Fitting an antibody to a charged and greasy surface on an archaeal Nmd3 domain

This site mixes exposed hydrocarbon with charged side chains, so a binder must cover the greasy parts without stranding a charge away from water. It spans a helix and neighboring strands and loops of an Nmd3 N-terminal domain-containing protein from a Candidatus Woesearchaeota archaeon. All structures and binding outcomes here come from computation, not measurement.

Target: MDKNPKYFEGVLQLRSPSLEIIDFVAAEIEKKEIVWISKTVKQKNGIDIYISSNKFLKQLAKKLKSKFSGELVETRSLFSKNRQTSKPVYRGCVLFRNYNLKKGQIIKHRGDSIKIISLGRDILGRSMKNNKKVHIRFGELRG

Starting antibody Fv: VH: QVQLQQSGPELVKPGASVKISCKASGYTFTDYAMSWVKQRPGEGPEWIGRIYPGNGKVSSTGKFKDKATLTADKSSNTAYIHLSSLTSEDSAVYFCARHGDTSTLAYWGQGTTLTVSS VL: DIQMTQSPASLSASVGEAVTITCRLSENALEYLAWYQQKQGKSPQLLVYRASILEEGVPSRFSGSGSGTQFSLKINSLQPEDFGTYYCQHNFLFQGTFGGGTKLEIK

The predicted pose of the binder on its target:
Amino acid sequence: MDKNPKYFEGVLQLRSPSLEIIDFVAAEIEKKEIVWISKTVKQKNGIDIYISSNKFLKQLAKKLKSKFSGELVETRSLFSKNRQTSKPVYRGCVLFRNYNLKKGQIIKHRGDSIKIISLGRDILGRSMKNNKKVHIRFGELRG
Amino acid sequence: QVQLQQSGPELVKPGASVKISCKASGYTFTDYAMSWVKQRPGEGPEWIGRIYPGNGKVSSTGKFKDKATLTADKSSNTAYIHLSSLTSEDSAVYFCARHGDTSTLAYWGQGTTLTVSS
Amino acid sequence: DIQMTQSPASLSASVGEAVTITCRLSENALEYLAWYQQKQGKSPQLLVYRASILEEGVPSRFSGSGSGTQFSLKINSLQPEDFGTYYCQHNFLFQGTFGGGTKLEIK
Repeated sequence: MDKNPKYFEGVLQLRSPSLEIIDFVAAEIEKKEIVWISKTVKQKNGIDIYISSNKFLKQLAKKLKSKFSGELVETRSLFSKNRQTSKPVYRGCVLFRNYNLKKGQIIKHRGDSIKIISLGRDILGRSMKNNKKVHIRFGELRG
Repeated sequence: QVQLQQSGPELVKPGASVKISCKASGYTFTDYAMSWVKQRPGEGPEWIGRIYPGNGKVSSTGKFKDKATLTADKSSNTAYIHLSSLTSEDSAVYFCARHGDTSTLAYWGQGTTLTVSS
Repeated sequence: DIQMTQSPASLSASVGEAVTITCRLSENALEYLAWYQQKQGKSPQLLVYRASILEEGVPSRFSGSGSGTQFSLKINSLQPEDFGTYYCQHNFLFQGTFGGGTKLEIK
């Protein structure tokens, strides 16, 4: 089957990814016979992966969020219309930022030192100033 | 232990085709991609492409698109490279190599020497 | 395509010396650079992956370093069995590119 190797429908932006995250993405792409990478753009602390299928990109985003702790941000923009079907063709963008945090680590958040209790979808920590629990979304760490 | 056993040396005429085999053992064949690497005398290795035996998906360089066809037979745990329209530029040692968990080539076959001679 | 330049192309050194081989890339490789040793008539053998991690069974006299576009393989206290050709490889997301190699001869 002839494929345009430059064709893409979405971009996965990985920031500070661990090897496990990159290997997971590669394995998921390899498992889908009809999905390919059209190009990659390497960044100082990450990589942008241009993927042929926006539908696959959205599925991958859900898997990343469920398997790894980090910030997930989804956007999209209209790229074109399919001339034969008149359906819009979107270019999606999924960012996954790995913060490389560990249980017991002390981080600064809104002027406080917070000791991390657990890492899941969000960060659960304990303020070292008043000993109260603090829930922190990963997106709040971008300062 | 992972073992990759390649078929023996080939001497062929220009214009012919050849199929080189790589029989895998010591692991689940369908779980890991297999790469093929070309090395001409006195030159460095050159990556041709890889196949994922679980679904037959192939990734290869454009340079080898019309030269090399990668296949895998799950029932015999054997990967193949088919080289067509052979010329003297195709004379080389061809290696199969299994990818490790880190996308590096951790396990290598012994190599198959292909000589294209009139 | 990524261009990879190894230097030096060849070098000679005595047993017991230390040597450093470099690999420069036209694009950022992050940490995805591997080093291989190939002896005459044999297949390549993986030494280092992710720029700095030694493969199981590789002697500790080998070490890798670097990130981005510039990487090095260092061999401390060379042994007679270390002669051969060394290759770097950038292998990332279903693509693999090898450097041109460095031939190491023992005096």

HC and LC mark the antibody's heavy and light chains, each numbered sequentially; unmarked residues belong to the target. Initially, HC Arg50 forms a salt bridge with Glu30, HC Lys57 hydrogen-bonds to the backbone of Ile29, Lys32 and Val35, and LC Phe92, Leu93 and Phe94 cover a hydrophobic patch including Ile22, Ala26, Ile37, Ile47 and Ile49. Each step modifies the best design so far, the incumbent.

Step 1 makes LC L30P and LC F92D, which are predicted to destabilize the complex severely. No reliable pose emerges. LC Phe92 lay against Ile22, Lys42 and Ile47, and a carboxylate may be costly beside those isoleucines, although proline could also distort CDR-L1.

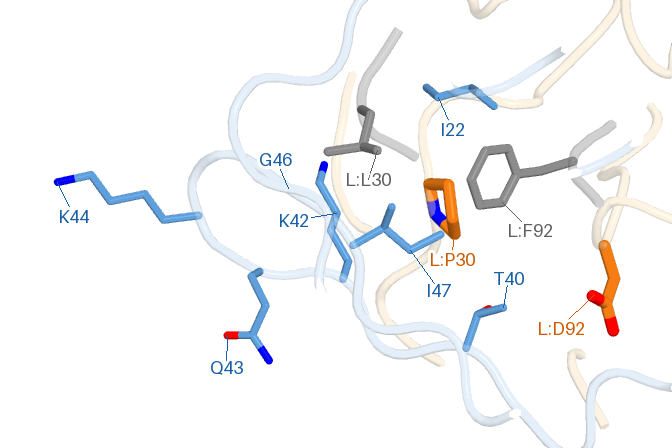
LC F92D and L30P near Ile22, Lys42 and Ile47, with old side chains gray, new ones orange and target residues blue. The close-ups each come from a single predicted structure, whose polar contacts are dashed; some don't hold up in repeat predictions, and the text doesn't count them.

Step 2 combines HC D101T with LC N28I, F92H and L93F, giving a poorer predicted binder. LC Phe93 reaches more of the hydrophobic patch than leucine did, but LC His92 only grazes Thr40 and Ile47. Extra bulk at one position may not repay looser packing next door.

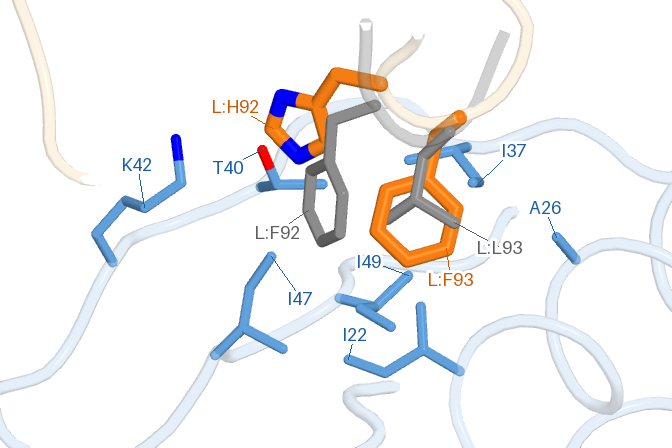
LC L93F and F92H with Ile22, Ala26, Ile37 and Ile47.

Step 3 brings HC A33S with LC N91D and F92L, and is expected to enhance affinity. In CDR-H1, the new serine hydrogen-bonds to Glu30, which alanine only brushed. LC Leu92 keeps the Ile47 contact, while LC Asp91 has no persistent partner. The hydroxyl is a plausible cause, though untested alone. This becomes the incumbent.

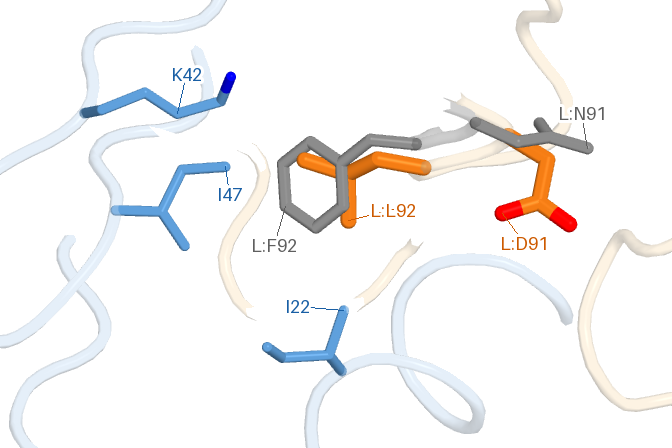
LC F92L and N91D shown with Ile22, Lys42 and Ile47.

In step 4, HC S33Y, N55E and T102Y plus LC F94M are predicted to be strongly deleterious. The binder has no dependable placement. HC Asn55 hydrogen-bonded to the Lys31 backbone and touched Glu33, where glutamate could be repelled. The serine's bond to Glu30 is also removed.

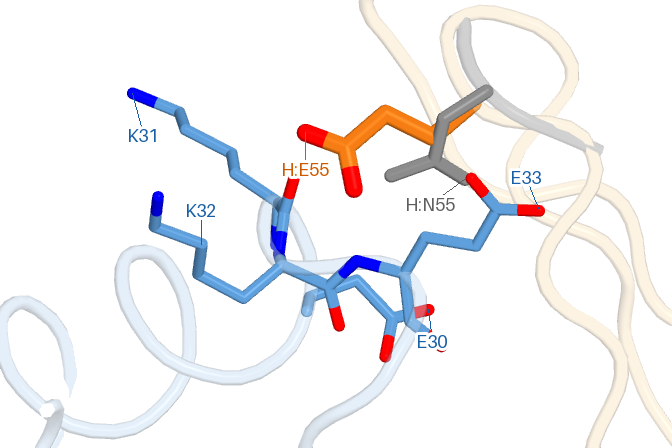
HC N55E, laid onto the earlier pose, beside Glu30, Lys31 and Glu33.

Step 5 pairs HC Y52I with LC L93I and is predicted to bind far more weakly, without a credible pose. HC Tyr52 rested on Glu30 and Lys31, and LC Leu93 on Ala26, Ile37 and Ile49. Isoleucine is hydrophobic too, but its branch near the backbone may fit either spot badly.

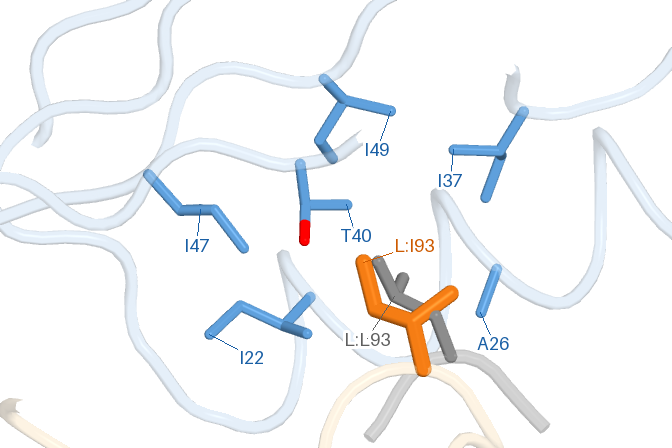
LC L93I among Ala26, Ile37 and Ile49.

Step 6, with LC N28E, R50I and L92W, is expected to reduce affinity sharply. The pose becomes uncertain. Losing LC Arg50 removes a salt bridge it has formed with Asp23, and tryptophan may crowd the space by Ile47 that both phenylalanine and leucine could occupy.

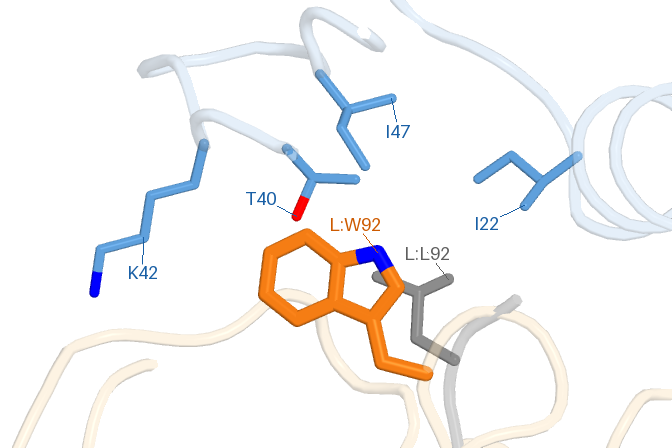
LC L92W beside Ile22, Lys42 and Ile47.

Step 7 introduces HC L105I and LC E31G, producing a better predicted binder. Glycine gives up the glutamate's contact with Leu19, and HC position 105 has no steady target contact either way. Nearby, LC Leu30 gains packing on Ile47 and LC Tyr32 on Asp23. Perhaps CDR-L1 settles better, or benefits from losing an acid near Asp23. Both substitutions carry forward.

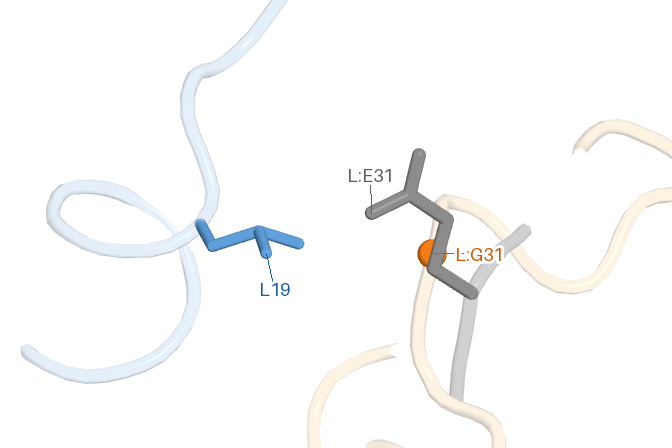
LC E31G next to Leu19.

With HC S33R, HC K57N and LC Y32W, step 8 is predicted to destabilize the complex greatly. HC Arg33 pairs with Glu30, but HC Arg50 loses its own salt bridge and the pose shifts. The shorter HC Asn57 touches Trp36 instead of bonding to the target backbone. LC Trp32 retains tyrosine's packing without its hydrogen bonds. One new ion pair apparently cannot cover these losses.

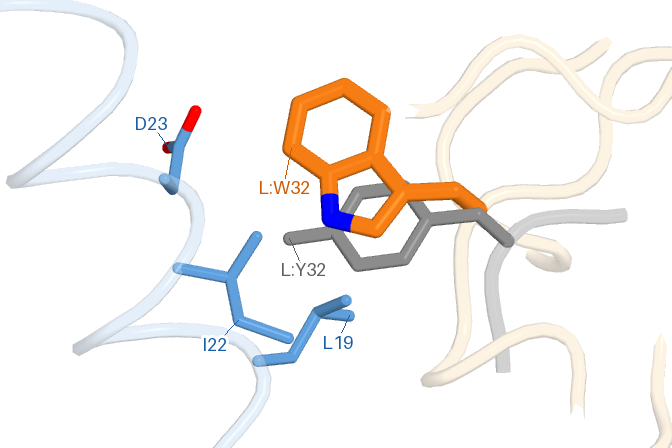
LC Y32W with Leu19, Ile22 and Asp23.

Step 9 tries HC S103H and LC G31W, a pair predicted to be neutral. Histidine reaches Asp23 and Ala27 from CDR-H3, but HC Thr102 loses its packing on Asp23, and tryptophan only skims Leu19. This looks like an exchange of contacts, and the incumbent stays.

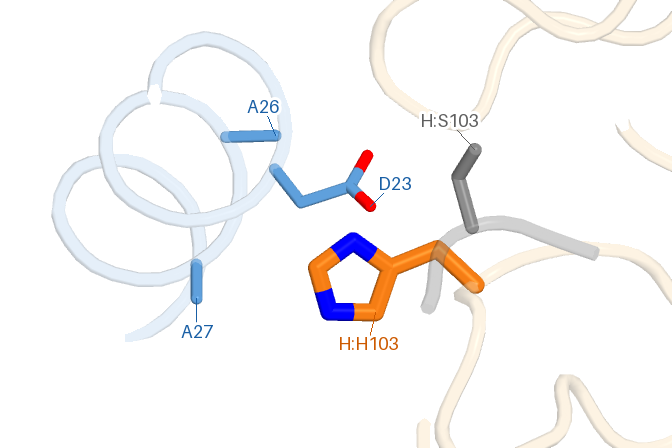
HC S103H near Asp23, Ala26 and Ala27.

For step 10, HC K57S with LC N28K and L30G gives a much poorer predicted binder. No trustworthy pose is found. Serine is probably too short for the backbone carbonyls that HC Lys57 reached. Glycine also removes packing on Ile47, and LC Lys28 brings a like charge toward Lys42.

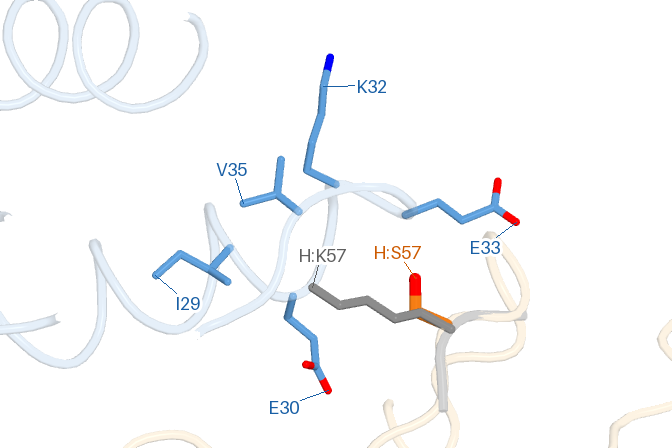
HC K57S, laid onto the earlier pose, near Ile29, Lys32 and Val35.

Step 11 makes HC S33R and R50Y with LC A29V and Y32L, and is predicted to bind much more weakly. The salt bridge to Glu30 moves from HC position 50 to 33, while LC Leu32 keeps Leu19 and Ile22 but loses Asp23. LC Glu27 and His90 lose contacts with Lys42. As in step 8, arginine at HC 33 may be a poor stand-in for HC Arg50.

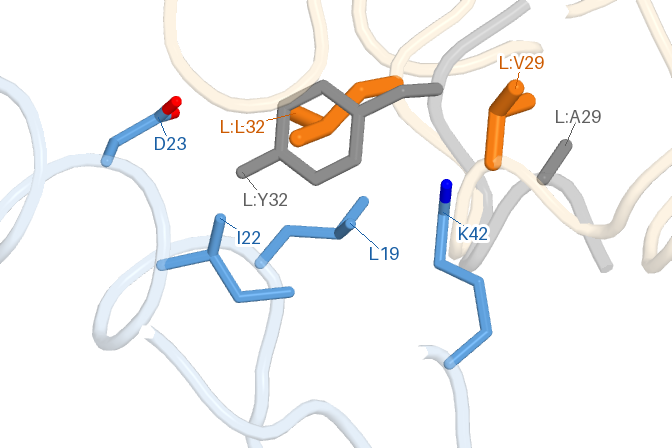
LC Y32L and A29V with Leu19, Ile22, Asp23 and Lys42.

Step 12 changes HC R50P and N55R, and a large drop in affinity is expected. Proline abandons Glu30 and may strain its strand. HC Arg55 touches Glu33 without forming a salt bridge, and gives up asparagine's hydrogen bond to the Lys31 backbone.

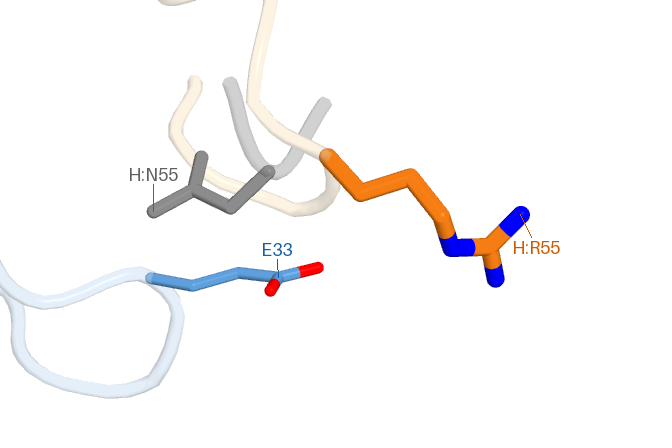
HC N55R beside Glu33, with the old binder laid onto the new pose.

In step 13, HC S33T joins LC Y32W, L92I and F94V, a set predicted to be highly deleterious. Threonine preserves the hydrogen bond to Glu30, and LC Ile92 packs on Ile22. However, LC Trp32 lacks tyrosine's hydrogen bonds, and LC Val94 merely grazes Ile37 where phenylalanine covered Ala26 and Glu30. Losing that ring is a likely contributor.

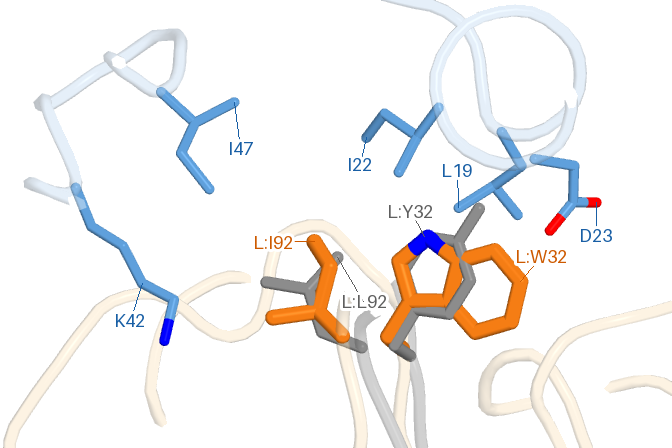
LC Y32W and L92I with Leu19, Ile22, Asp23 and Ile47.

Step 14 combines HC H99Y and G100I with LC Y32S and G96S, and is predicted to stabilize the complex. Of these, only LC Ser32 steadily touches the target, keeping Leu19 while surrendering tyrosine's other contacts. HC Thr102 gains a backbone hydrogen bond to Asp23, although HC Asp101 now sits near that same acid. CDR-H3 may have repositioned to take over Asp23, so losing tyrosine need not explain the earlier setbacks. This is the new incumbent.

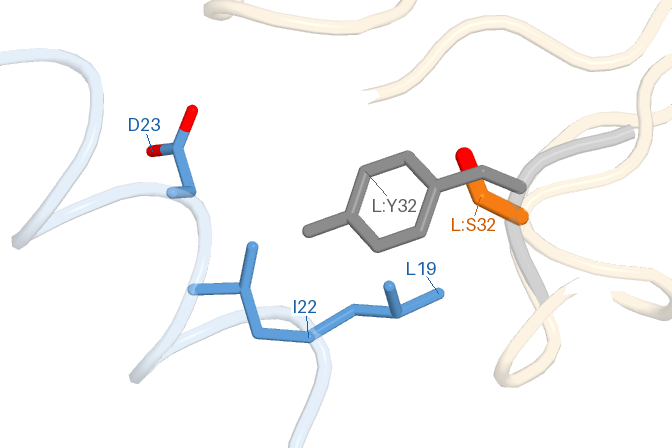
LC Y32S with Leu19, Ile22 and Asp23.

Step 15, comprising HC Y52R and T102F with LC N28F and R50Y, is expected to reduce affinity substantially. HC Phe102 packs on Ala27 and Glu30 but loses threonine's hydrogen bonds to Asp23. LC Phe28 drops asparagine's bonds to the Gln43 and Lys44 backbone. New hydrogen bonds from HC Arg52 to Glu30 and LC Tyr50 to Asp23 seem insufficient compensation.

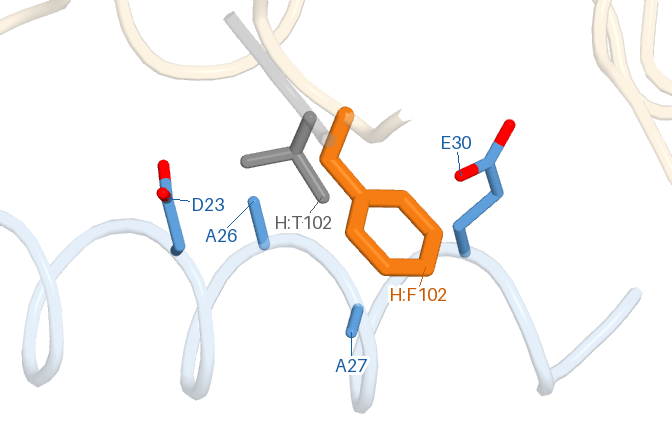
HC T102F beside Asp23, Ala27 and Glu30.

Step 16 makes HC D101S, T102P and T104S, with essentially no change in predicted binding. Proline packs on Asp23 and Ala27 without threonine's hydrogen bonds. Meanwhile, the like charge from HC Asp101 disappears, HC Ser103 hydrogen-bonds to Asp23, and LC Arg50 forms a salt bridge with it. These effects may cancel, and the incumbent stays.

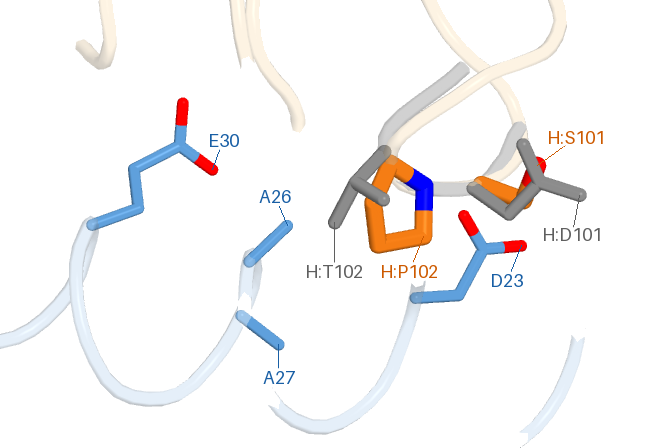
HC T102P and D101S near Asp23, Ala26 and Ala27.

The best design comes from step 14 and retains the substitutions of steps 3 and 7. It is predicted to bind far more tightly than the start, with a confidently modelled interface.

Final Fv: VH: QVQLQQSGPELVKPGASVKISCKASGYTFTDYSMSWVKQRPGEGPEWIGRIYPGNGKVSSTGKFKDKATLTADKSSNTAYIHLSSLTSEDSAVYFCARYIDTSTIAYWGQGTTLTVSS VL: DIQMTQSPASLSASVGEAVTITCRLSENALGSLAWYQQKQGKSPQLLVYRASILEEGVPSRFSGSGSGTQFSLKINSLQPEDFGTYYCQHDLLFQSTFGGGTKLEIK

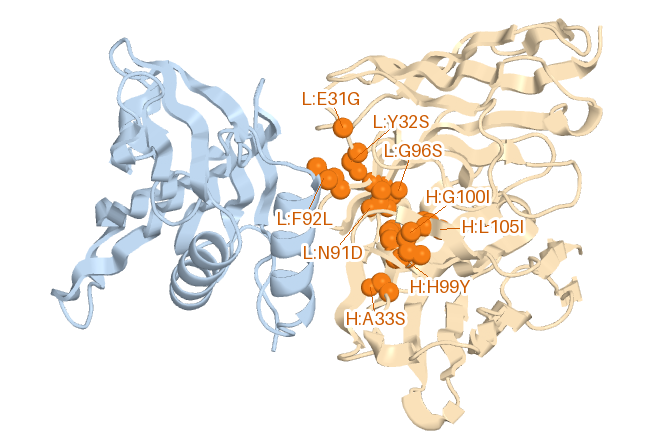
The final complex, target pale blue and binder pale orange, with side chains that differ from the start as orange spheres.

Since substitutions always came in groups, preferences at single positions remain inferences. Around Glu30, the predictions favor arginine at HC 50, a small hydroxyl at HC 33 and an aromatic ring at HC 52. HC Asn55 and the long HC Lys57 supply hydrogen bonds to the adjoining backbone. The hydrophobic patch suits LC Leu93 and Phe94, flanked by leucines at LC 30 and 92. LC Glu27, Asn28 and His90 provide polar partners for Lys42. Asp23 appears more flexible, accepting hydrogen bonds from HC Thr102 or from other nearby donors.

The predictions argue against moving the HC arginine, shortening HC Lys57, shrinking LC Phe94, or putting an acid or a very large ring at LC 92. They favor a close fit over added bulk, with small residues accepted at LC 31 and 32.